# Shaping a nanobody against a LytTR family regulator

The target is a LytTR family transcriptional regulator from Hymenobacter, possibly just one domain of it. The site combines strand surfaces with neighboring loops and offers both hydrophobic and charged side chains.

Target sequence: MESILLIAEKAALLPAFKESIQKVFPCGVITDQPGLTGFAVQIKGANRLYVDYYGTSLSVILGWTEDELALIAHHFPAGFHLYNIHYRSLETIKKVIIEVAASQKILIDNDFGTFLTANSFVSMLMRNPHWDWRNDNPRV

Starting nanobody: DVQLVESGGGLVQPGGSLRLSCAASESSFSLRTMAWYRQGPGEQRELVAVINNQEVKNYADSVKGRFTISRDNAKNMVYLLMSNLRPEDTAVYYCNRRLSFPWGQGTQVTVSS

Backbone model:
Amino acid sequence: MESILLIAEKAALLPAFKESIQKVFPCGVITDQPGLTGFAVQIKGANRLYVDYYGTSLSVILGWTEDELALIAHHFPAGFHLYNIHYRSLETIKKVIIEVAASQKILIDNDFGTFLTANSFVSMLMRNPHWDWRNDNPRV
Amino acid sequence: DVQLVESGGGLVQPGGSLRLSCAASESSFSLRTMAWYRQGPGEQRELVAVINNQEVKNYADSVKGRFTISRDNAKNMVYLLMSNLRPEDTAVYYCNRRLSFPWGQGTQVTVSS
């Protein structure tokens, strides 16, 4: 499974993420994880998502550049909260990101060298609908 | 799926050194942020060191100045050079993509006199 990081201002976004995913996949089956730190979504066949809350990153080292840290501090001067989505299907995660970006102020780290605001990430998806960020950078 | 094989663990005396290796079977390895984790007896797994695609490196406070993460993108390898080892560094060490699963088998490091 691949991972994508969502960086947000708020600690309690798991319910909002559930709502967004349910809009995109109305037949998806949501299962809460023990301890209320995340949930899984069964969509079709073996297609699953795992959405997890990782807390504040003050105790977590994440390999961000100076420019990425500056962007985080600019958007979230009072601190930030880290969420992670594990996915298998690129088409599934693209749909989820588009819906989440419409309802939440987030930064996205795709774990393949792209770190953008959600709005810029969605704009890149719209310009490059076949973008496979696991293998290449999109055309500009 | 990505496969990750950790190696280089063993028994070492306090103050000793070890070099851990991680072989990754992934075509996009050079784009990935890679990390070392460890899990001590009865403890939760903790992030130890991370290296991104631009070779930006970060370390847990407990290992700063003693551990060095590095990568060889041509060989799809990640390394953890551990120096001045302490008994509290005793753990199973895992390599993975940042905050990802599943986990490999890991490699045992035991620091004991």

Numbering is sequential along each chain, with no antibody scheme. All structures and binding effects here are computed rather than measured, and may be mistaken. Each trial mutates the template, the best nanobody so far.

## CDR2 and the loop around the target's Gly63

What happens when CDR2 takes Asn52Ser, Gln54Glu and Glu55Gly together? The trio is predicted to impair binding severely. In the template, Asn52 hydrogen-bonds to the backbone of the target's Gly63, Gln54 grazes the target's Thr65, and Glu55 has no steady partner. The variant has no reliable placement, so we cannot tell which mutation matters.

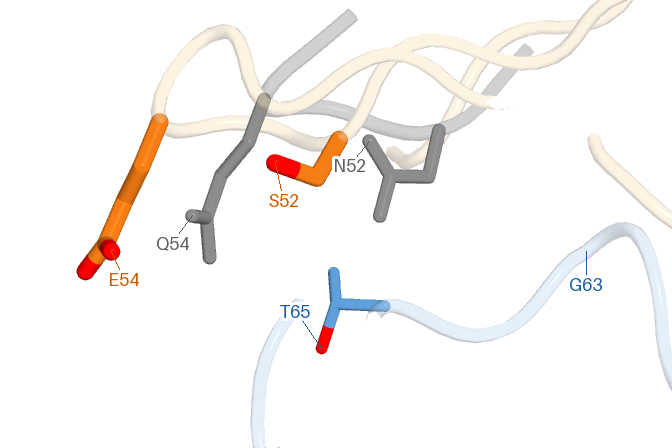
Asn52Ser and Gln54Glu near the target's Gly63 and Thr65, with old side chains gray, new ones orange and target residues blue. Only one of the repeated predictions is pictured each time, with dashes for its possible hydrogen bonds; the text goes by what most predictions agree on, which may be fewer bonds.

How about Asn58Pro with Tyr59Val, further along CDR2? Predicted binding again suffers badly. Asn58 rests on the target's Ile61 and hydrogen-bonds to its Gly63 backbone, while Tyr59 only brushes Ile61. No trustworthy complex emerges. Proline cannot donate that hydrogen bond and restricts the backbone, a plausible cause, though Val59 may contribute.

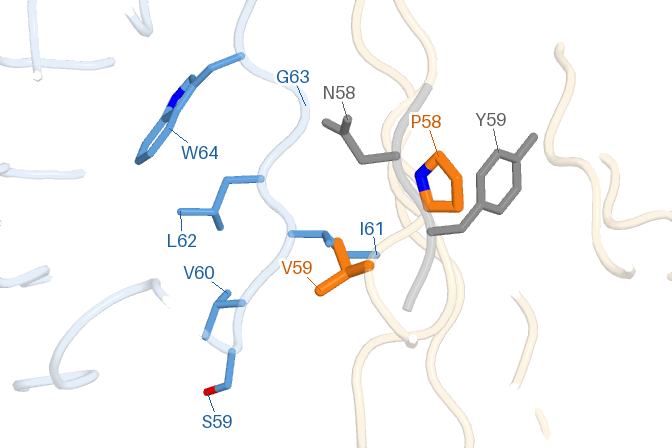
Asn58Pro and Tyr59Val, laid onto the template's pose, beside target residues Ile61, Leu62 and Gly63.

## CDR1, CDR3 and the surfaces they face

What do Ser27Val and Ser28Arg in CDR1 do alongside Phe101Ile in CDR3? They are predicted to improve binding, and this variant becomes the template. Ser28 touched the target's Phe112 and hydrogen-bonded to its Arg134 backbone. Arg28 keeps that bond, adds one to the target's Asp136 backbone, and lies against its Arg134 and Asn135.

Val27 has no steady contact, where serine grazed the target's Asn135. Ile101 retains phenylalanine's packing on the target's Tyr50 and His86, but not Met1. Arginine's reach is an appealing explanation, although this trial cannot separate the three mutations.

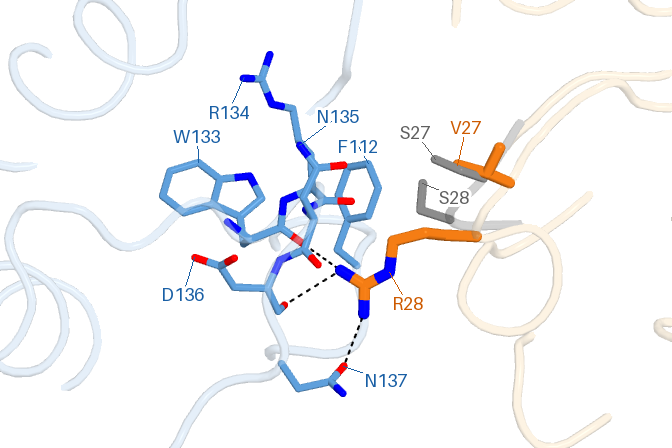
Ser28Arg and Ser27Val beside the target's Phe112 and its loop from Trp133 to Asn137.

Suppose Arg28Ser is combined with Arg98Lys and Ser100Asn in CDR3: what follows? The combination is predicted to impair binding greatly, and its position on the target becomes uncertain. Besides Arg28's contacts, much is at stake at Arg98, which forms salt bridges with the target's Asp109 and Asp111, packs against its Leu5 and Leu62, and hydrogen-bonds to the Leu62 backbone. Lysine keeps the charge but may not reproduce that network. Ser100 had only glancing contacts.

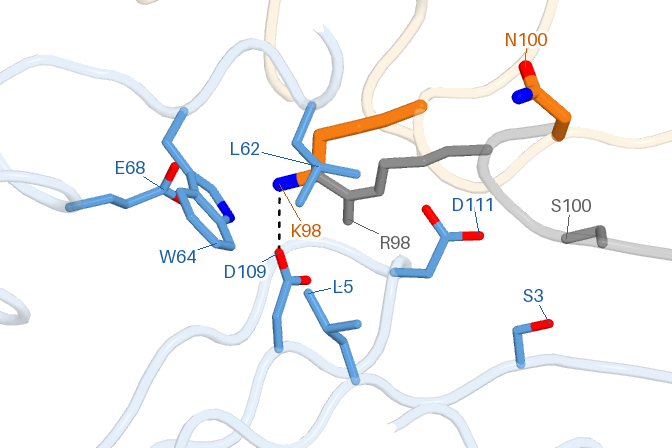
Arg98Lys and Ser100Asn among target residues including Leu5, Leu62, Asp109 and Asp111.

And Ser100Gly by itself? Removing this side chain is predicted to improve binding, so Gly100 joins the template. Serine grazed the target's Ser3, His86 and Asp111; glycine grazes only the first two. The nanobody's Leu99 now packs on the target's Leu5 and Asn84, giving up a backbone hydrogen bond to Asn84, and its Arg28 gains contact with the target's Phe112. Glycine may let CDR3 settle more snugly.

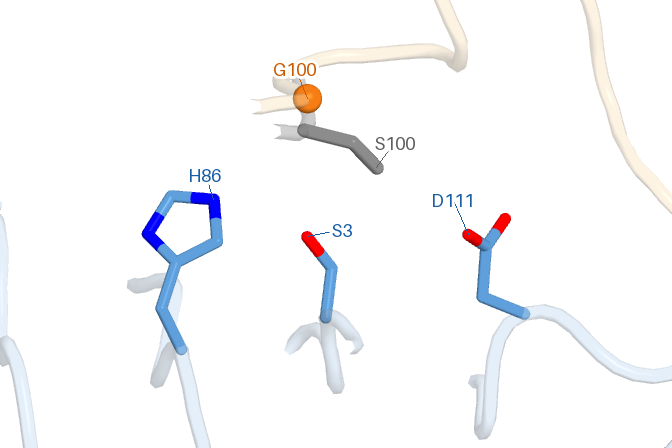
Ser100Gly with the target's Ser3, His86 and Asp111.

## Across the three binding loops

How does the template respond to Thr33Asn, Asn58Tyr and Gly100His, one in each CDR? Predicted binding falls steeply. Thr33 only skimmed the target's Leu62 and Asp111, Asn58 bonded to its Gly63 backbone, and Gly100 sat beside its Ser3 and His86. The rings at 58 and 100 might crowd these places, but with no dependable structure that remains a guess.

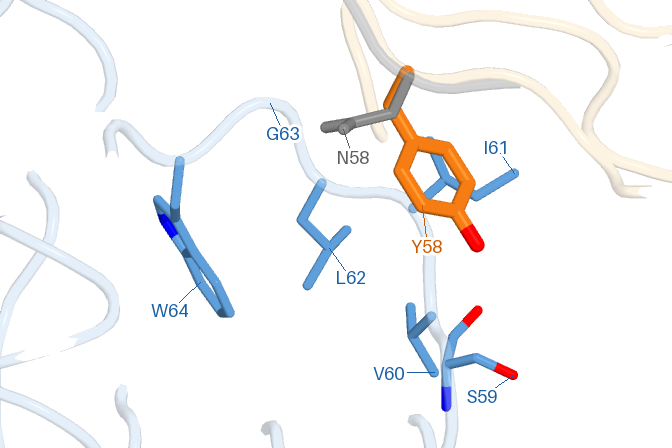
Asn58Tyr, laid onto the template's pose, beside the target's stretch from Ser59 to Trp64.

What comes of pairing Glu26Ile in CDR1 with Asn52Ser in CDR2? The pair is predicted to improve binding, and both mutations are carried forward. Glu26 lay near the target's Glu2, a like charge, whereas Ile26 has no steady contact, so relief of repulsion may help. Ser52 still touches the target's Gly63 but lacks asparagine's hydrogen bond. Evidently serine is tolerated here, though it belonged to the first trial's trio.

Elsewhere, the nanobody's Val27 and Arg28 gain packing on the target's Arg134, and Arg28 exchanges a bond to the target's Asn135 backbone for one to Trp133. Framework residue Asp1 loses its salt bridge with the target's Arg88, and Leu31 in CDR1 leaves the target's Pro138.

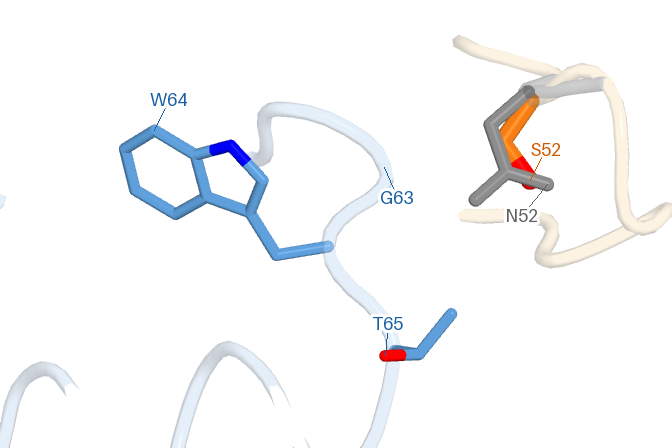
Asn52Ser next to the target's Gly63, Trp64 and Thr65.

What if Leu31Tyr, Ser52Tyr and Gln54Tyr bring in three aromatic rings? They are predicted to impair binding drastically. The original residues lie against the target's Phe112, Gly63 and Thr65, respectively, and the variant finds no convincing fit. One or more tyrosines may be too bulky for spots already in contact.

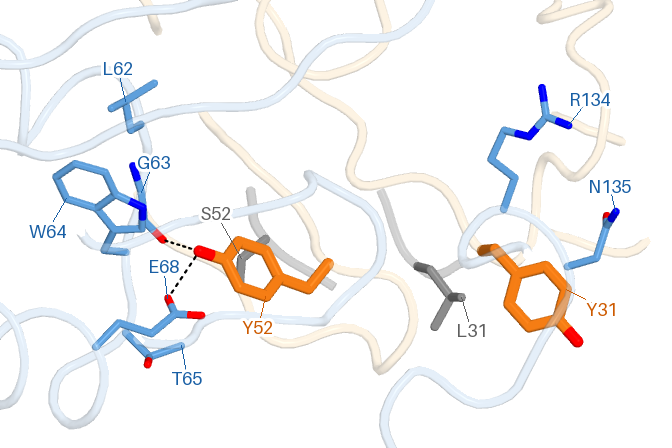
Leu31Tyr and Ser52Tyr with target residues including Gly63, Thr65, Arg134 and Asn135.

## CDR1 and the loop around the target's Arg134

What is the effect of restoring two starting residues, with Ile26Glu and Arg28Ser? A large loss of binding is predicted. Arg28 packed on the target's Phe112, Arg134 and Asn135 and bonded to the backbone at Trp133 and Asp136. Serine manages only Phe112 and a bond to the Arg134 backbone, while Glu26 just brushes Phe112. The nanobody's Val27 also loses its packing, and its Arg32 and Leu99 each lose a hydrogen bond. Shorter reach and restored negative charge could both contribute.

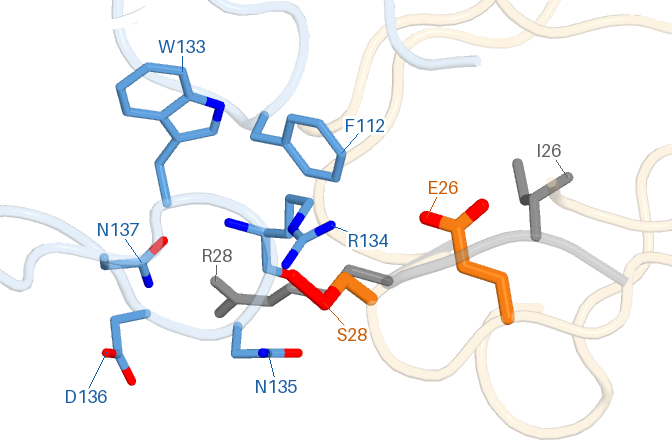
Arg28Ser and Ile26Glu near the target's Phe112 and Trp133 through Asn137.

Where does Arg28Tyr alone leave the design? It is predicted to impair binding. Tyrosine still lies against the target's Arg134 and Asn135 and hydrogen-bonds to Asn135, but it misses Phe112 and the backbone bonds to Trp133 and Asp136. The nanobody's Val27 and Gln54 also lose packing. Size alone seems insufficient: arginine's flexible chain and multiple hydrogen-bond donors probably suit this loop better.

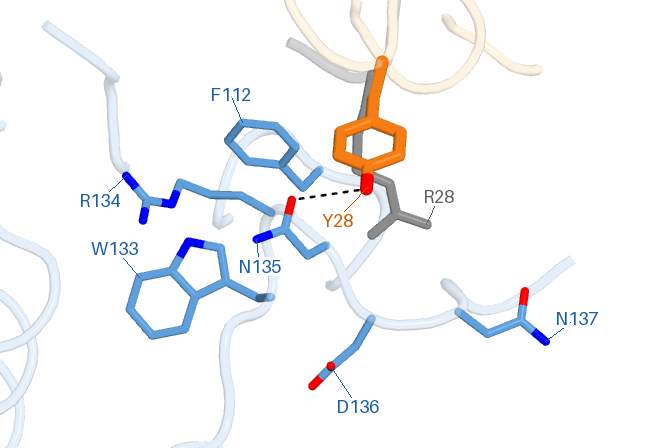
Arg28Tyr with the target's Phe112, Trp133, Arg134, Asn135 and Asp136.

## CDR3 and the target's strands

What changes if Arg28Tyr is accompanied by Arg98Gln? This pair is predicted to impair binding heavily, and no credible binding arrangement remains. Neutral glutamine cannot form Arg98's salt bridges with the target's Asp109 and Asp111. Since Tyr28 alone costs less, the further drop points to position 98.

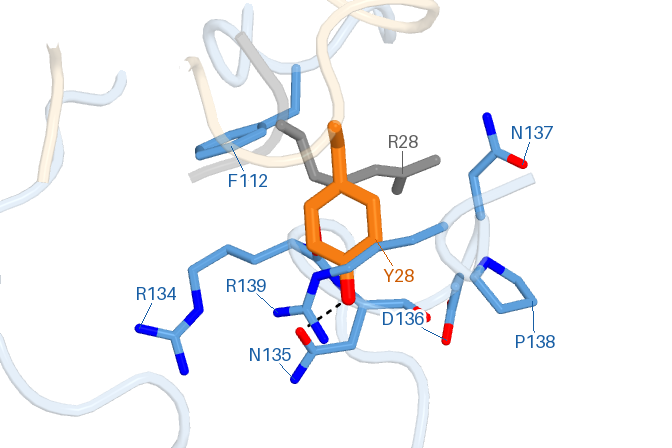
Arg28Tyr beside the target's Phe112 and Arg134 through Arg139.

How does Arg98Met, a long but uncharged replacement, fare on its own? Predicted binding is far poorer. Methionine keeps the packing on the target's Leu62 but loses Leu5, the backbone hydrogen bond and both salt bridges. In CDR2, Ser52 takes over from Asn58 in bonding to the target's Gly63. Hydrophobic length apparently cannot replace arginine's charged tip.

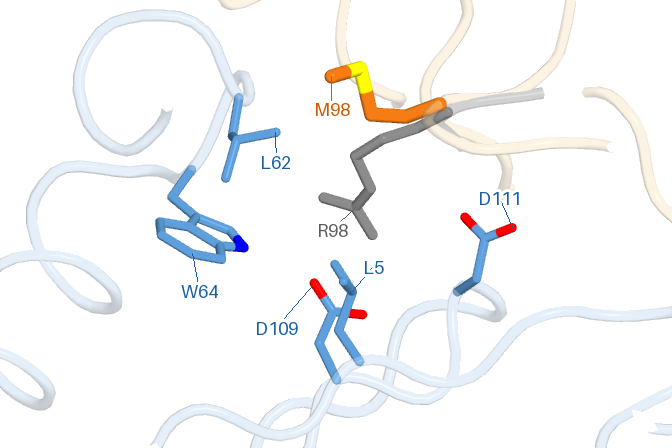
Arg98Met among the target's Leu5, Leu62, Trp64, Asp109 and Asp111.

What about Leu99Trp, together with Tyr59His in CDR2? Together they are predicted to impair binding. Leu99 packed on the target's Leu5, Tyr54 and Asn84, with backbone hydrogen bonds to its Ser3 and His86. Tryptophan reaches the target's Leu58 and Leu62 but gives up Asn84 and the Ser3 bond. The nanobody's Arg98 and Ile101 each lose some packing, though its Arg32 gains some. His59, like tyrosine, merely grazes the target's Ile61, so displacement of CDR3 by the larger ring seems the likelier cause.

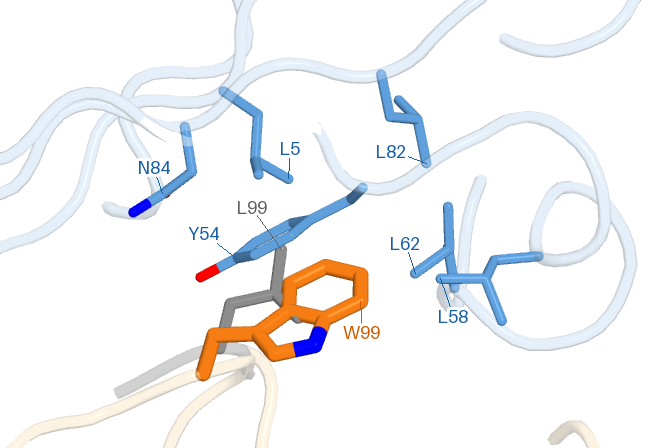
Leu99Trp with target residues including Leu5, Tyr54, Leu58, Leu62 and Asn84.

What results from Ser52Gly with Gly100Asp? The prediction is that they impair binding. Gly52 has only a faint contact with the target's Gly63, where serine packed. Asp100 forms a hydrogen bond to the target's His86, which glycine only skimmed, but neighboring Leu99 loses both backbone bonds and its packing on the target's Asn84. The new bond may come at the expense of CDR3's fit, although Gly52 could share responsibility.

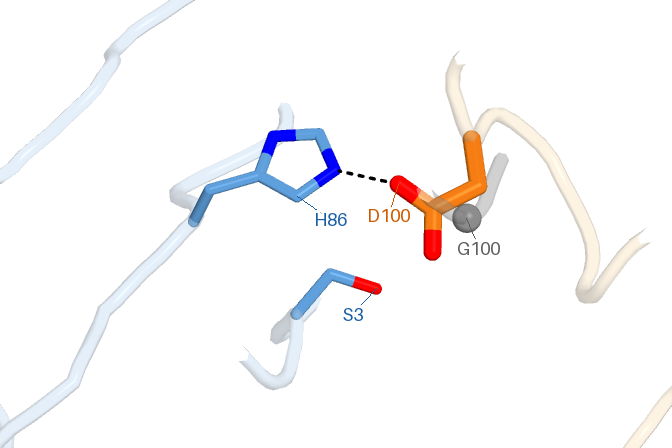
Gly100Asp beside the target's Ser3 and His86.

How do Arg98Leu and Leu99Pro act side by side? They are predicted to impair binding sharply, leaving the complex poorly defined. Leucine cannot make arginine's salt bridges to the target's Asp109 and Asp111. Proline lacks a backbone NH, which could disrupt the bonding of position 99 to the target's Ser3 and His86. Either change might suffice.

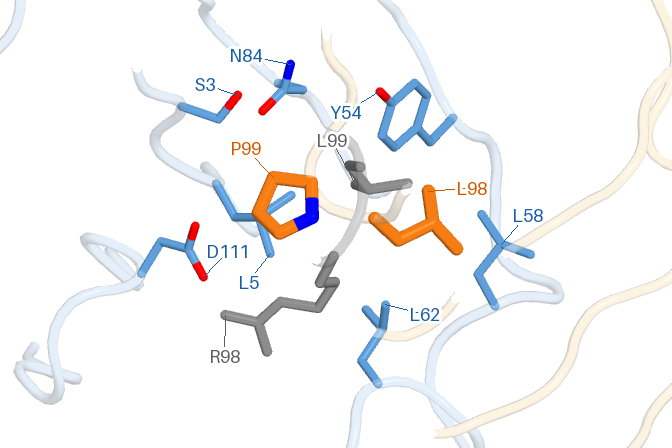
Leu99Pro and Arg98Leu among target residues including Ser3, Leu5, Tyr54, Leu62 and Asp111.

## What the target asks of a binder

The best design carries Glu26Ile, Ser27Val, Ser28Arg, Asn52Ser, Ser100Gly and Phe101Ile. It is predicted to bind much better than the starting nanobody, with a confidently modelled interface.

Final nanobody: DVQLVESGGGLVQPGGSLRLSCAASIVRFSLRTMAWYRQGPGEQRELVAVISNQEVKNYADSVKGRFTISRDNAKNMVYLLMSNLRPEDTAVYYCNRRLGIPWGQGTQVTVSS

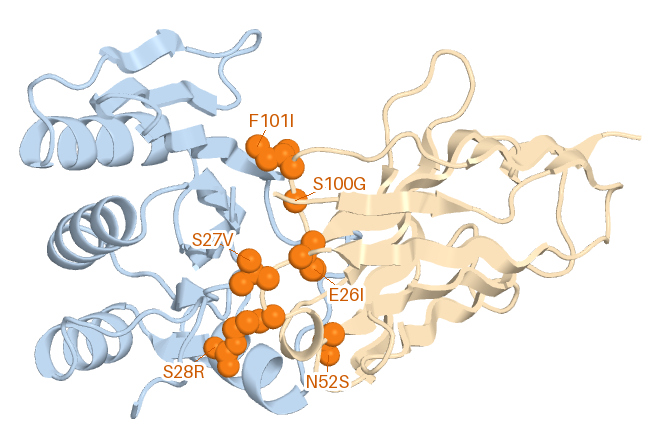
The whole final complex, with the target pale blue, the nanobody pale orange and side chains that differ from the start as orange spheres.

The predictions favor arginine at nanobody position 98, pairing with the target's Asp109 and Asp111, and at 28, reaching the backbone of its Trp133 and Asp136. Glycine is favored over serine at 100. Single mutations support all three preferences. The nanobody's Arg32 and Arg97 also form salt bridges with the target's Glu2, but neither is tested.

Evidence from combined mutations is less direct. It favors leucine at 99, with its backbone free to bond to the target's Ser3 and His86, and an uncharged residue at 26. In CDR2, it favors a small side chain such as serine at 52 and asparagine at 58, both facing the target's Gly63.

The predictions argue against removing the charge at 98, placing proline at 58 or 99, or adding bulky rings where the loops already meet the target. A new contact seems of little use when it displaces the backbone hydrogen bonds around it.